Substitutions in a minibinder against a GmrSD domain protein

Our target is a GmrSD restriction endonucleases N-terminal domain-containing protein from Bacillales.

Target sequence: METGENIRIIVPTPDMKWGFFTVDVSRDEMSVAQFMSRLEVFKFNDPIQRNCVWPIEKKSLLIVSVLEEVSIGEIKTEVIRQNKKKFRNVLDGKQRLTTIRDYVRNRYALKDAFVRCFDEDGEQVLINVSGMYFNDLPQQYQDRIMALILDIKSYDDLDEKMKAELFQRWNNGEALKPSQLRKSKMSYDLLFAISELKQLEVFTAGFSNSAVNNDTHSDMLLKALSVLKTDNNTALDSKSINKFLDEDAFKTADIEELKELGNYLNDVYTLLDEKSVKKSFGASKSVTLLYVSKQAMKENRSPEEFASWVQTFFVKDYNKSGYSTSSGTTKLDSVKRRNNLGLEHYQTHFSN

Starting minibinder: SDAESFLQRVVAAAASRDPGESIGRVAEQDKRSPRARRLLRRLAAGGRTPDEIVAASIREDAPQLSPAGVRRLERQARVLGLPQFVPVFREAA

The predicted pose of the binder on its target:
């Protein structure tokens, strides 16, 4: 843990002669060909990165930009050392690098892609490369992609707090989505746990592709942690969630509890038909289910028993429960109300 | 037009390292089209070079194009280093 509470804040004087703090940064340049030959040293799975996959139109525009030598911006990596080997952990530019990698590997065709050229008379023409995989491109275009120089900055000696601070500063000139800002505030253990848990089918099945692309299921898991930590006594707005993160409130035991409940719910999910899944596993409902599942596991309820209750509450009794009037809000009273409705129904269901 | 777009992609593919495979893949992507199916049948039949197969497609589909469309494709062939197709486009005009 950093001992930041011992750091003085001082007012500068004209005679001040102190050393500068400097982040250890170096610049690497490599061709796409060199990048492809050294793929094994690049790591793309840092949880601080966006989970968003680019649509084919955006990927295609990047490849056209490469072919026209329009700047694709610098790539930011950190040097990490593991078993006496150096790796490049990508902190910014994951989608740009993976788009180039996957195209050179011949994994997708371009869409609505036109490359500007000049003929022998100096007249501009467009070469239509739509529908072409890398191997279908004219040879001169394949060679041009492979020869492109990637601008890479490498940061060395970063600890987790410095990395989070740099990420915030790099994105200060552009608005961060709330989920990206929250990632910069999380401990590494929390980031890693959420990145794994959000891959469970139960936490994607009830979400639209847009919601998944906006990382809504990571926000849901943080909200569930907050409800579990406070026994349903918290608002779930950004201010409340950020306060928990700023205070480092979620400890190892809290994270392990979430993992147990998530795995239990994933087992429950496998027992429900498609219609029940769509009605039961949206964002607010998943928070309620994680909260109620804590009681169910304490009572040794099987996934089969819990699945039966889920169908009763979210499919059969939903319209008369009053749950929907508080669904989707983050205010304290609404959060308390909807999760208590779930818990009270669960308790009644199993008391008979 | 659909014919111009098809010929533009086929001519571009003819400039690849493996023209036969590349023109075949372009045609497979457009296989609902009668013109693409005819190209694929010519490839499957064998006995012709990729250049001969592309030239057949040009002779077949370029007459459907405007004079400007034919000129655009002729220029593309020159830019890509495929001058063998220039007279084929001129014949079709």
């Amino acid at each position: 843990m950093e001992t930041g509470e011992n750091i003085r804040i001082i007012v500068p004087t004209p005679d001040m002669k102190w050393g500068f703090f400097t982040v250890d940064v170096s610049r690497d340049e490599m061709s796409v060909a060199q990048f492809m030959s050294r793929l094994e040293v690049f790591k793309f799975n840092d949880p601080i990165q966006r989970n968003c996959v680019w649509p084919i139109e955006k990927k295609s525009l990047l490849i056209v930009s490469v072919l026209e030598e329009v700047s694709i911006g610098e790539i930011k990596t950190e040097v990490i050392r593991q078993n006496k080997k150096k790796f490049r952990n990508v902190l910014d530019g994951k989608q740009r690098l993976t788009t180039i990698r996957d195209y050179v590997r011949n994994r997708y065709a371009l869409k609505d892609a036109f490359v500007r050229c000049f003929d022998e008379d100096g007249e501009q023409v467009l070469i239509n490369v739509s529908g072409m995989y890398f191997n279908d491109l004219p040879q001169q275009y394949q060679d041009r992609i492979m020869a492109l120089i990637l601008d890479i900055k490498s940061y060395d000696d970063l600890d987790e707090k410095m990395k989070a601070e740099l990420f915030q500063r790099w994105n200060n000139g552009e608005a961060l989505k709330p989920s990206q800002l929250r990632k910069s505030k999380m401990s590494y253990d929390l980031l890693f746990a959420i990145s794994e848990l959000k891959q469970l089918e139960v936490f994607t099945a009830g979400f639209s592709n847009s919601a998944v692309n906006n990382d809504t299921h990571s926000d849901m898991l943080l909200k569930a942690l907050s409800v579990l930590k406070t026994d349903n006594n918290t608002a779930l707005d950004s201010k409340s969630i950020n306060k928990f993160l700023d205070e480092d409130a979620f400890k190892t035991a809290d994270i392990e509890e979430l993992k147990e409940l998530g795995n239990y719910l994933n087992d429950v999910y496998t027992l429900l038909d498609e219609k029940s899944v769509k009605k039961s596993f949206g964002a607010s409902k998943s928070v309620t289910l994680l909260y109620v599942s804590k009681q169910a596991m304490k009572e040794n309820r099987s996934p089969e028993e819990f699945a039966s209750w889920v169908q009763t509450f979210f499919v059969k009794d939903y319209n008369k429960s009053g749950y929907s009037t508080s669904s989707g809000t983050t205010k304290l009273d609404s959060v308390k109300r909807r999760n208590n409705l779930g818990l009270e129904h669960y308790q009644t269901h199993f008391s008979n | 037009s659909d014919a111009e777009s098809f010929l533009q992609r086929v001519v571009a593919a003819a400039a690849s390292r493996d023209p036969g495979e590349s023109i075949g893949r372009v045609a497979e992507q457009d296989k609902r089209s009668p013109r693409a199916r005819r190209l694929l049948r010519r490839l499957a039949a064998g006995g012709r070079t990729p250049d001969e197969i592309v030239a057949a497609s040009i002779r077949e589909d370029a007459p459907q194009l405007s004079p400007a469309g034919v000129r655009r494709l002729e220029r593309q062939a020159r830019v890509l280093g495929l001058p063998q197709f220039v007279p084929v486009f001129r014949e079709a005009a």

Every structure and binding effect here is computed rather than measured.

1. We begin with A15T+R17A. Binder Ala15, in helix 1, rests on target Pro138 and shares a backbone hydrogen bond with target Gln139, which the binder's loop residue Arg17 also hydrogen-bonds. Predicted affinity for the target: much worse. No reliable bound structure emerges, so we keep the starting design. Branched threonine may crowd the backbone pairing, or the arginine may be missed.

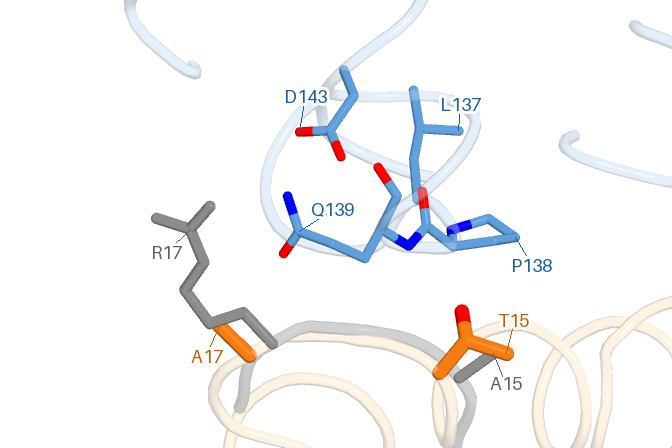
A15T+R17A near target Pro138 and Gln139, with old side chains gray, new ones orange and target residues blue. These views use one predicted model apiece and draw its polar contacts as dashes; only those that persist from model to model count as bonds in the text.

2. Next comes S16P+R17P, in the binder loop where Ser16 touches target Asp136 and Arg17 holds target Gln139. The prediction reads: probably a far worse binder. Its placement is uncertain, perhaps because consecutive prolines force the loop out of a shape that fits.

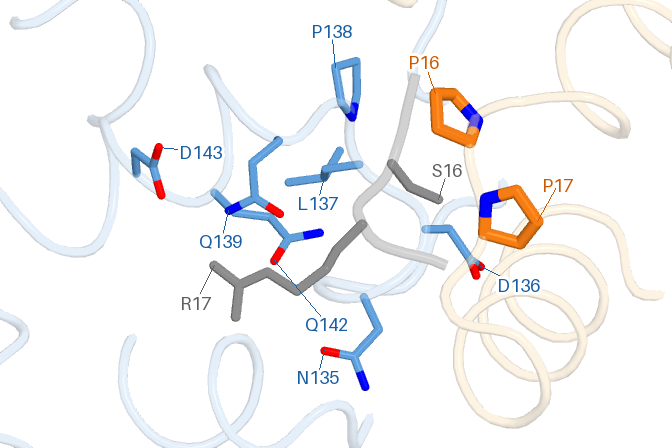
S16P+R17P beside target Asp136 and Gln139.

3. Now take R17N+S22V+Q29S. Binder Arg17 meets target Gln139, while Ser22 and Gln29, in binder helix 2, hydrogen-bond to the target backbone at Asn135 and Gly131. Introducing this trio sharply lowers predicted affinity. We have no dependable new contacts, but valine cannot make serine's side-chain bond, and the other two replacements may be too short to reach their partners.

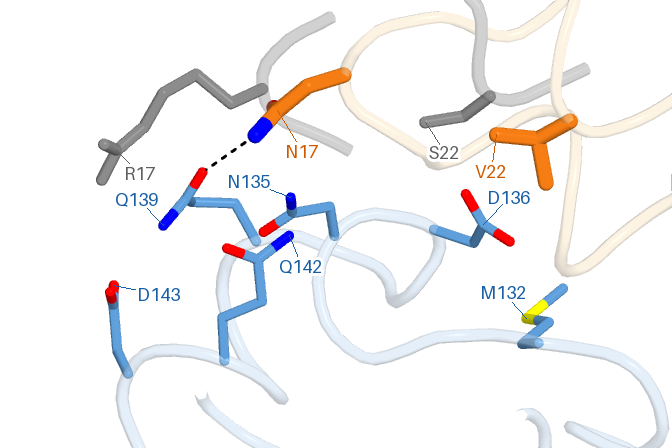
R17N+S22V with target Asn135, Asp136 and Gln139.

4. This step is R9F+S22T+V79I. Binder Arg9 lies against target Asn128 and Ser130, Ser22 against target Asn135 and Asp136, and Val79, in helix 5, against target Cys117 and Asp119. Computed affinity: greatly reduced. The complex is too uncertain to inspect. An aromatic ring and two enlarged, branched side chains may fit poorly, though we cannot single out one.

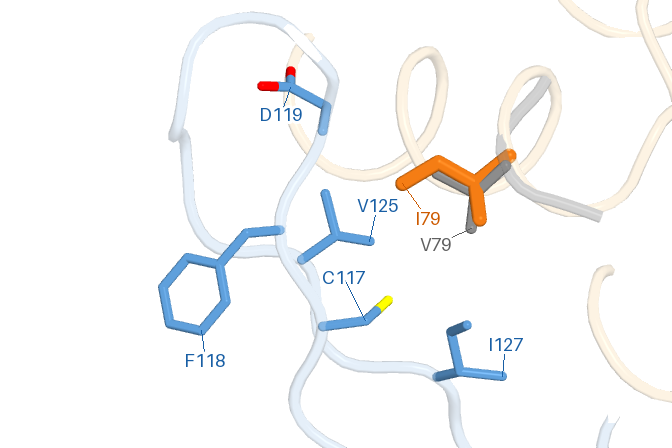
V79I beside target Cys117, Asp119 and Val125.

5. Consider D2P+S22A+Q76A. Binder Asp2 has no lasting target contact, Ser22 bonds to target Asn135 and touches Asp136, and Gln76 leans on target Ile127. The prediction is of a better binder, and it becomes the current lead. Pro2 makes no lasting contact either, Ala22 still touches target Asp136, and Ala76 grazes target Val125 and Ile127. Binder Val79 gains a backbone hydrogen bond to target Gln140, while Ser5 loses its bond to target Asn128. Alanine may help by favoring helices and taking little room, and the Ser22 hydrogen bond appears dispensable.

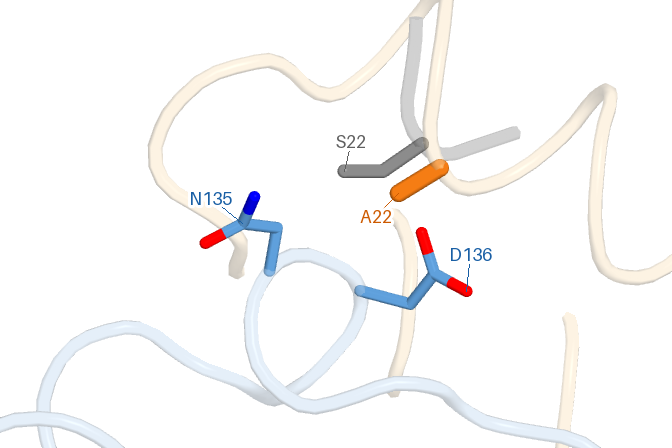
S22A next to target Asn135 and Asp136.

6. On that lead we try A12V+R25K. Binder Ala12 sits against target Met132, and Arg25, in helix 2, forms a salt bridge with target Asp136. Introducing the pair cuts expected affinity steeply, leaving no trustworthy binding geometry. Lysine keeps the charge, so either arginine's reach and flat, bond-rich tip matter, or valine is too bulky at position 12.

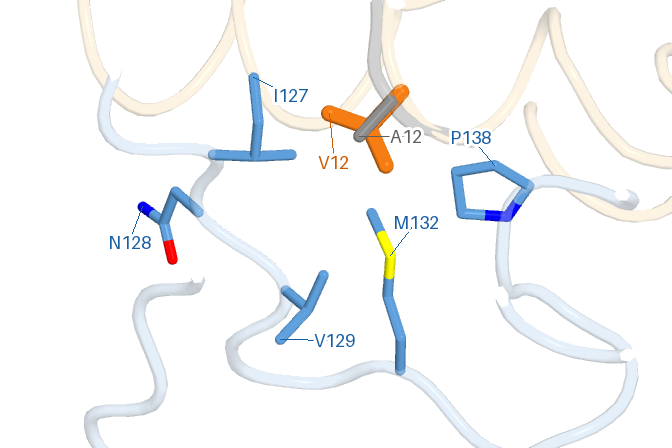
A12V near target Met132 and Pro138.

7. We turn to Q8P+R75W+A76M. Binder Gln8 hydrogen-bonds to target Asn128, Arg75 rests on target Val125, and Ala76 skims target Val125 and Ile127. Modelled affinity: far below the current lead. The binder finds no convincing position. Proline plausibly disrupts helix 1 as well as removing a hydrogen bond, and the two hydrophobic replacements may fit badly along helix 5.

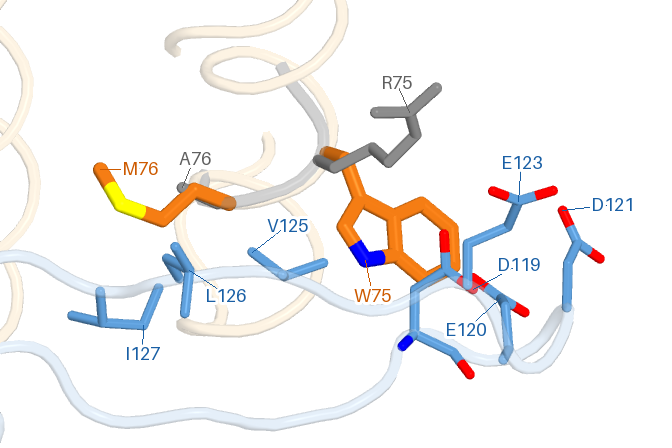
R75W+A76M with target Asp119, Val125 and Ile127.

8. Here the substitutions are Q29N+S57L. In the current lead, Gln29 only brushes target Gly131 and Tyr133, and Ser57, in helix 4, has no regular target partner. Our computed verdict is a probably better binder, so both substitutions carry forward. Asn29 just reaches target Gly131, Leu57 gains no partner, and binder Val26 loses its contact with target Met132. These contacts don't explain the gain, though leucine might steady its helix.

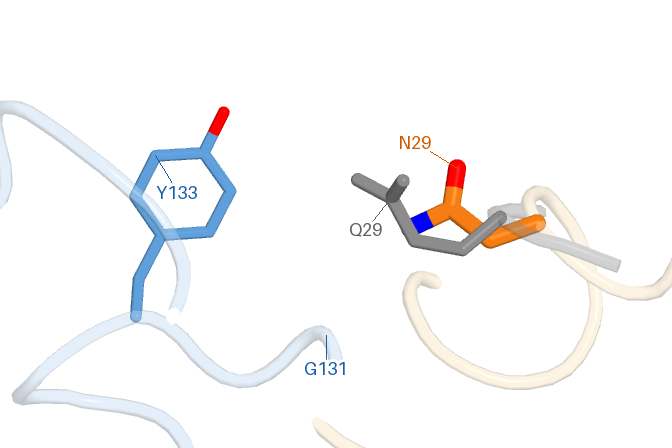
Q29N beside target Gly131 and Tyr133.

9. Next is S16R+R25K. Both binder residues touch target Asp136, with Arg25 supplying the salt bridge and also lying against target Tyr133. Introducing them lowers predicted affinity a great deal, and no clear complex results. Extra positive charge near an aspartate is apparently not enough. Arginine may overfill position 16, or lysine, also present in step 6, may be a poor stand-in at 25.

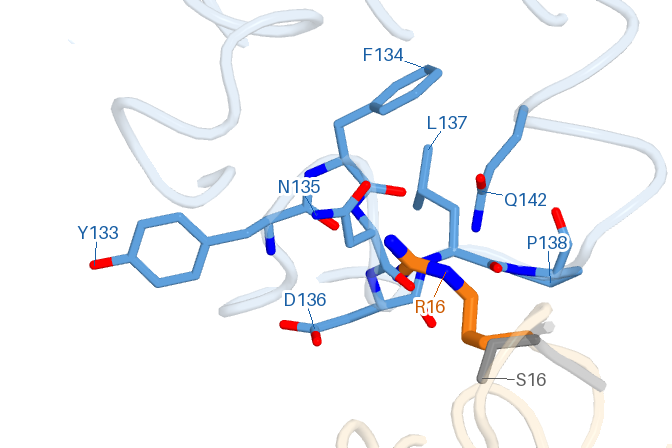
S16R near target Asn135, Asp136 and Leu137.

10. Now look at A13G+L80F. Binder Ala13 lightly touches target Met132 and Asp136, and Leu80 nestles against target Ile127 and Pro138. Expected affinity: much weaker. Without a credible bound structure, we can only infer that glycine loosens helix 1, or that a rigid phenyl ring suits this hydrophobic patch less well than leucine.

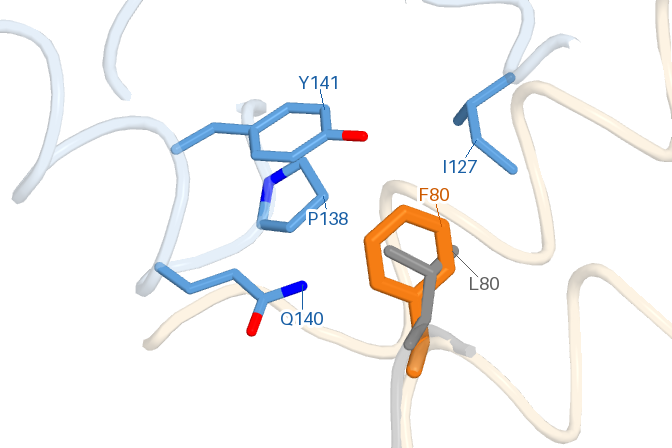
L80F among target Ile127, Pro138, Gln140 and Tyr141.

11. This step combines A12K+R17A+R25Y. Binder Ala12 contacts target Met132 and Pro138, Arg17 now only grazes target Gln139 and Gln142, and Arg25 engages target Tyr133 and Asp136. The prediction says: probably a much poorer binder. Its new contacts cannot be read with confidence. Lysine would put a long, charged chain into a small nonpolar spot, and tyrosine cannot keep the salt bridge, so either could account for the loss.

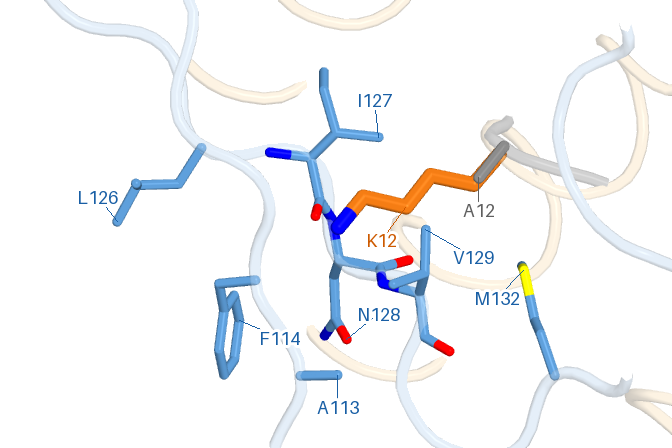
A12K with target Ile127, Val129 and Met132.

12. With A12I+R25I, both replacements are hydrophobic. Again, binder Ala12 starts against target Met132 and Pro138, and Arg25 against target Tyr133 and Asp136. Introducing the isoleucines greatly weakens modelled binding, with no secure placement. Crowding at 12 and a lost charge pair at 25 are both plausible. Notice that every Ala12 substitution has come with one at Arg25, so we cannot separate their effects.

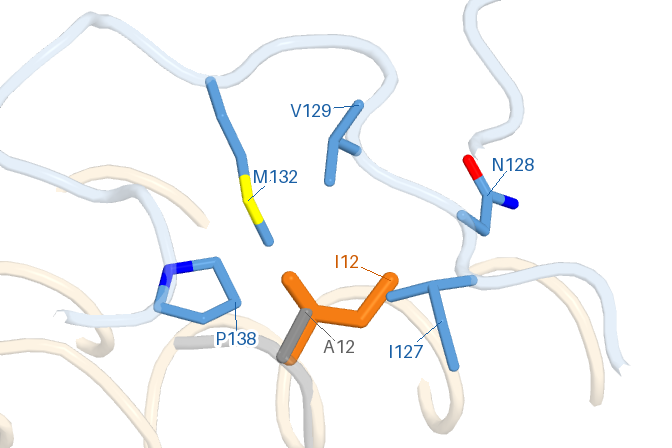
A12I beside target Val129, Met132 and Pro138.

13. We move to R9Y+A13Q+A15G, all in binder helix 1. Arg9 spans target Asn128, Ser130 and Met132, Ala13 skims target Met132 and Asp136, and Ala15 meets target Pro138 and Gln139. Predicted affinity: far worse. The bound arrangement is unresolved. Glycine removes the methyl group facing target Pro138 and may loosen the backbone pairing, while tyrosine and glutamine may be awkward fits.

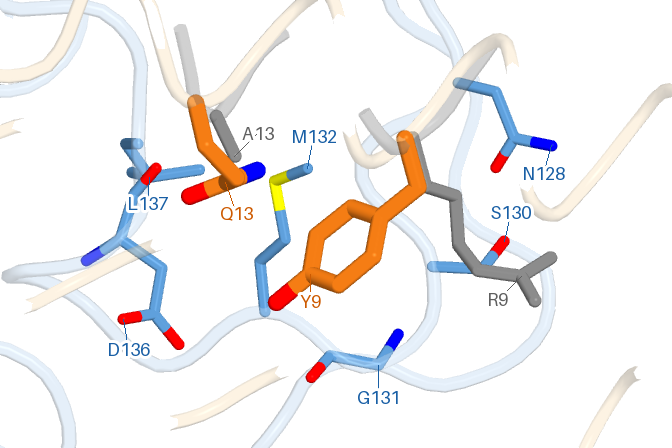
R9Y+A13Q near target Asn128, Ser130, Met132 and Asp136.

14. Now take R35E+E91R, two charge reversals in binder helices 3 and 6, where neither original residue keeps contact with the target. The prediction points to a better binder, and both are kept. The new residues also stay off the interface. Elsewhere, binder Ser5 regains its bond to target Asn128, Val26 returns to target Met132, and Asn29 bonds to the backbone of target Gly131, while Arg75 loses a salt bridge with target Asp119. Any benefit is presumably indirect, perhaps through the binder's own charge distribution.

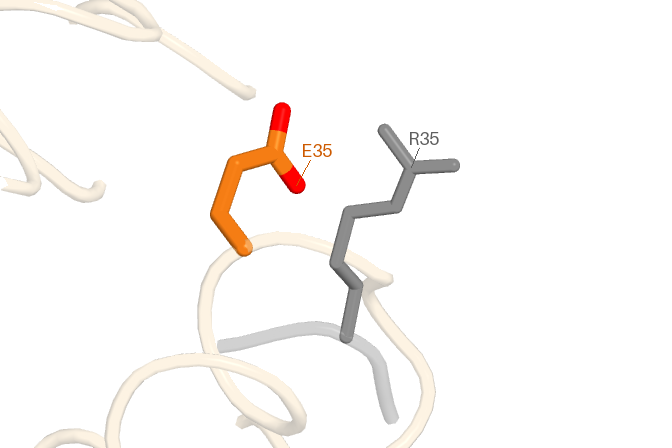
R35E on the binder, with no target residue near enough to draw.

The best design overall comes from step 14 and carries D2P+S22A+Q29N+R35E+S57L+Q76A+E91R. It is predicted to bind far better than the start, with a confidently modelled interface.

Final sequence: SPAESFLQRVVAAAASRDPGEAIGRVAENDKRSPEARRLLRRLAAGGRTPDEIVAALIREDAPQLSPAGVRRLERAARVLGLPQFVPVFRRAA

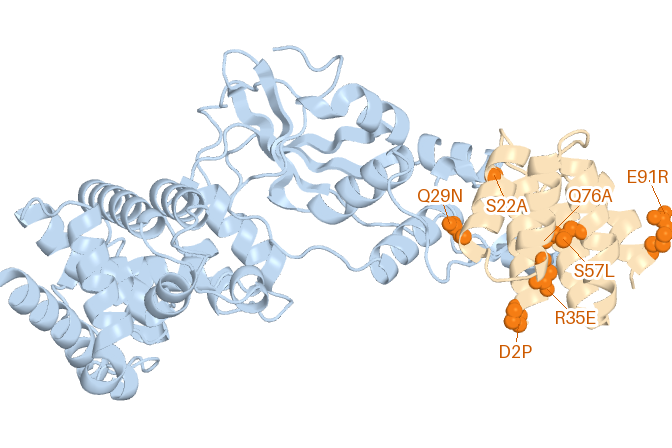
The whole final complex, with the target pale blue, the binder pale orange and side chains that differ from the start as orange spheres.

So what does this target want? The predictions favor small binder side chains against target Met132, Asp136 and Pro138: alanine at 12, 15 and 22, and serine at 16. They favor arginine at 25 for the salt bridge to target Asp136, and aliphatic residues at 26, 79 and 80, facing target Met132, Cys117 and Ile127 respectively.

Around these, the favored design uses polar groups. Binder Ser5 and Gln8 bond to target Asn128, with Arg9 alongside, Arg17 and the Ala15 backbone to target Gln139, and Asn29 to target Gly131. Binder Arg78 pairs with target Glu120.

The predictions argue against replacing Arg17 or Arg25, enlarging Ala12, adding aromatic rings at the interface, or putting proline or glycine into the contacting stretch of helix 1 and its loop. Because every step changes several residues, treat these as preferences drawn from combinations, with no substitution tested alone.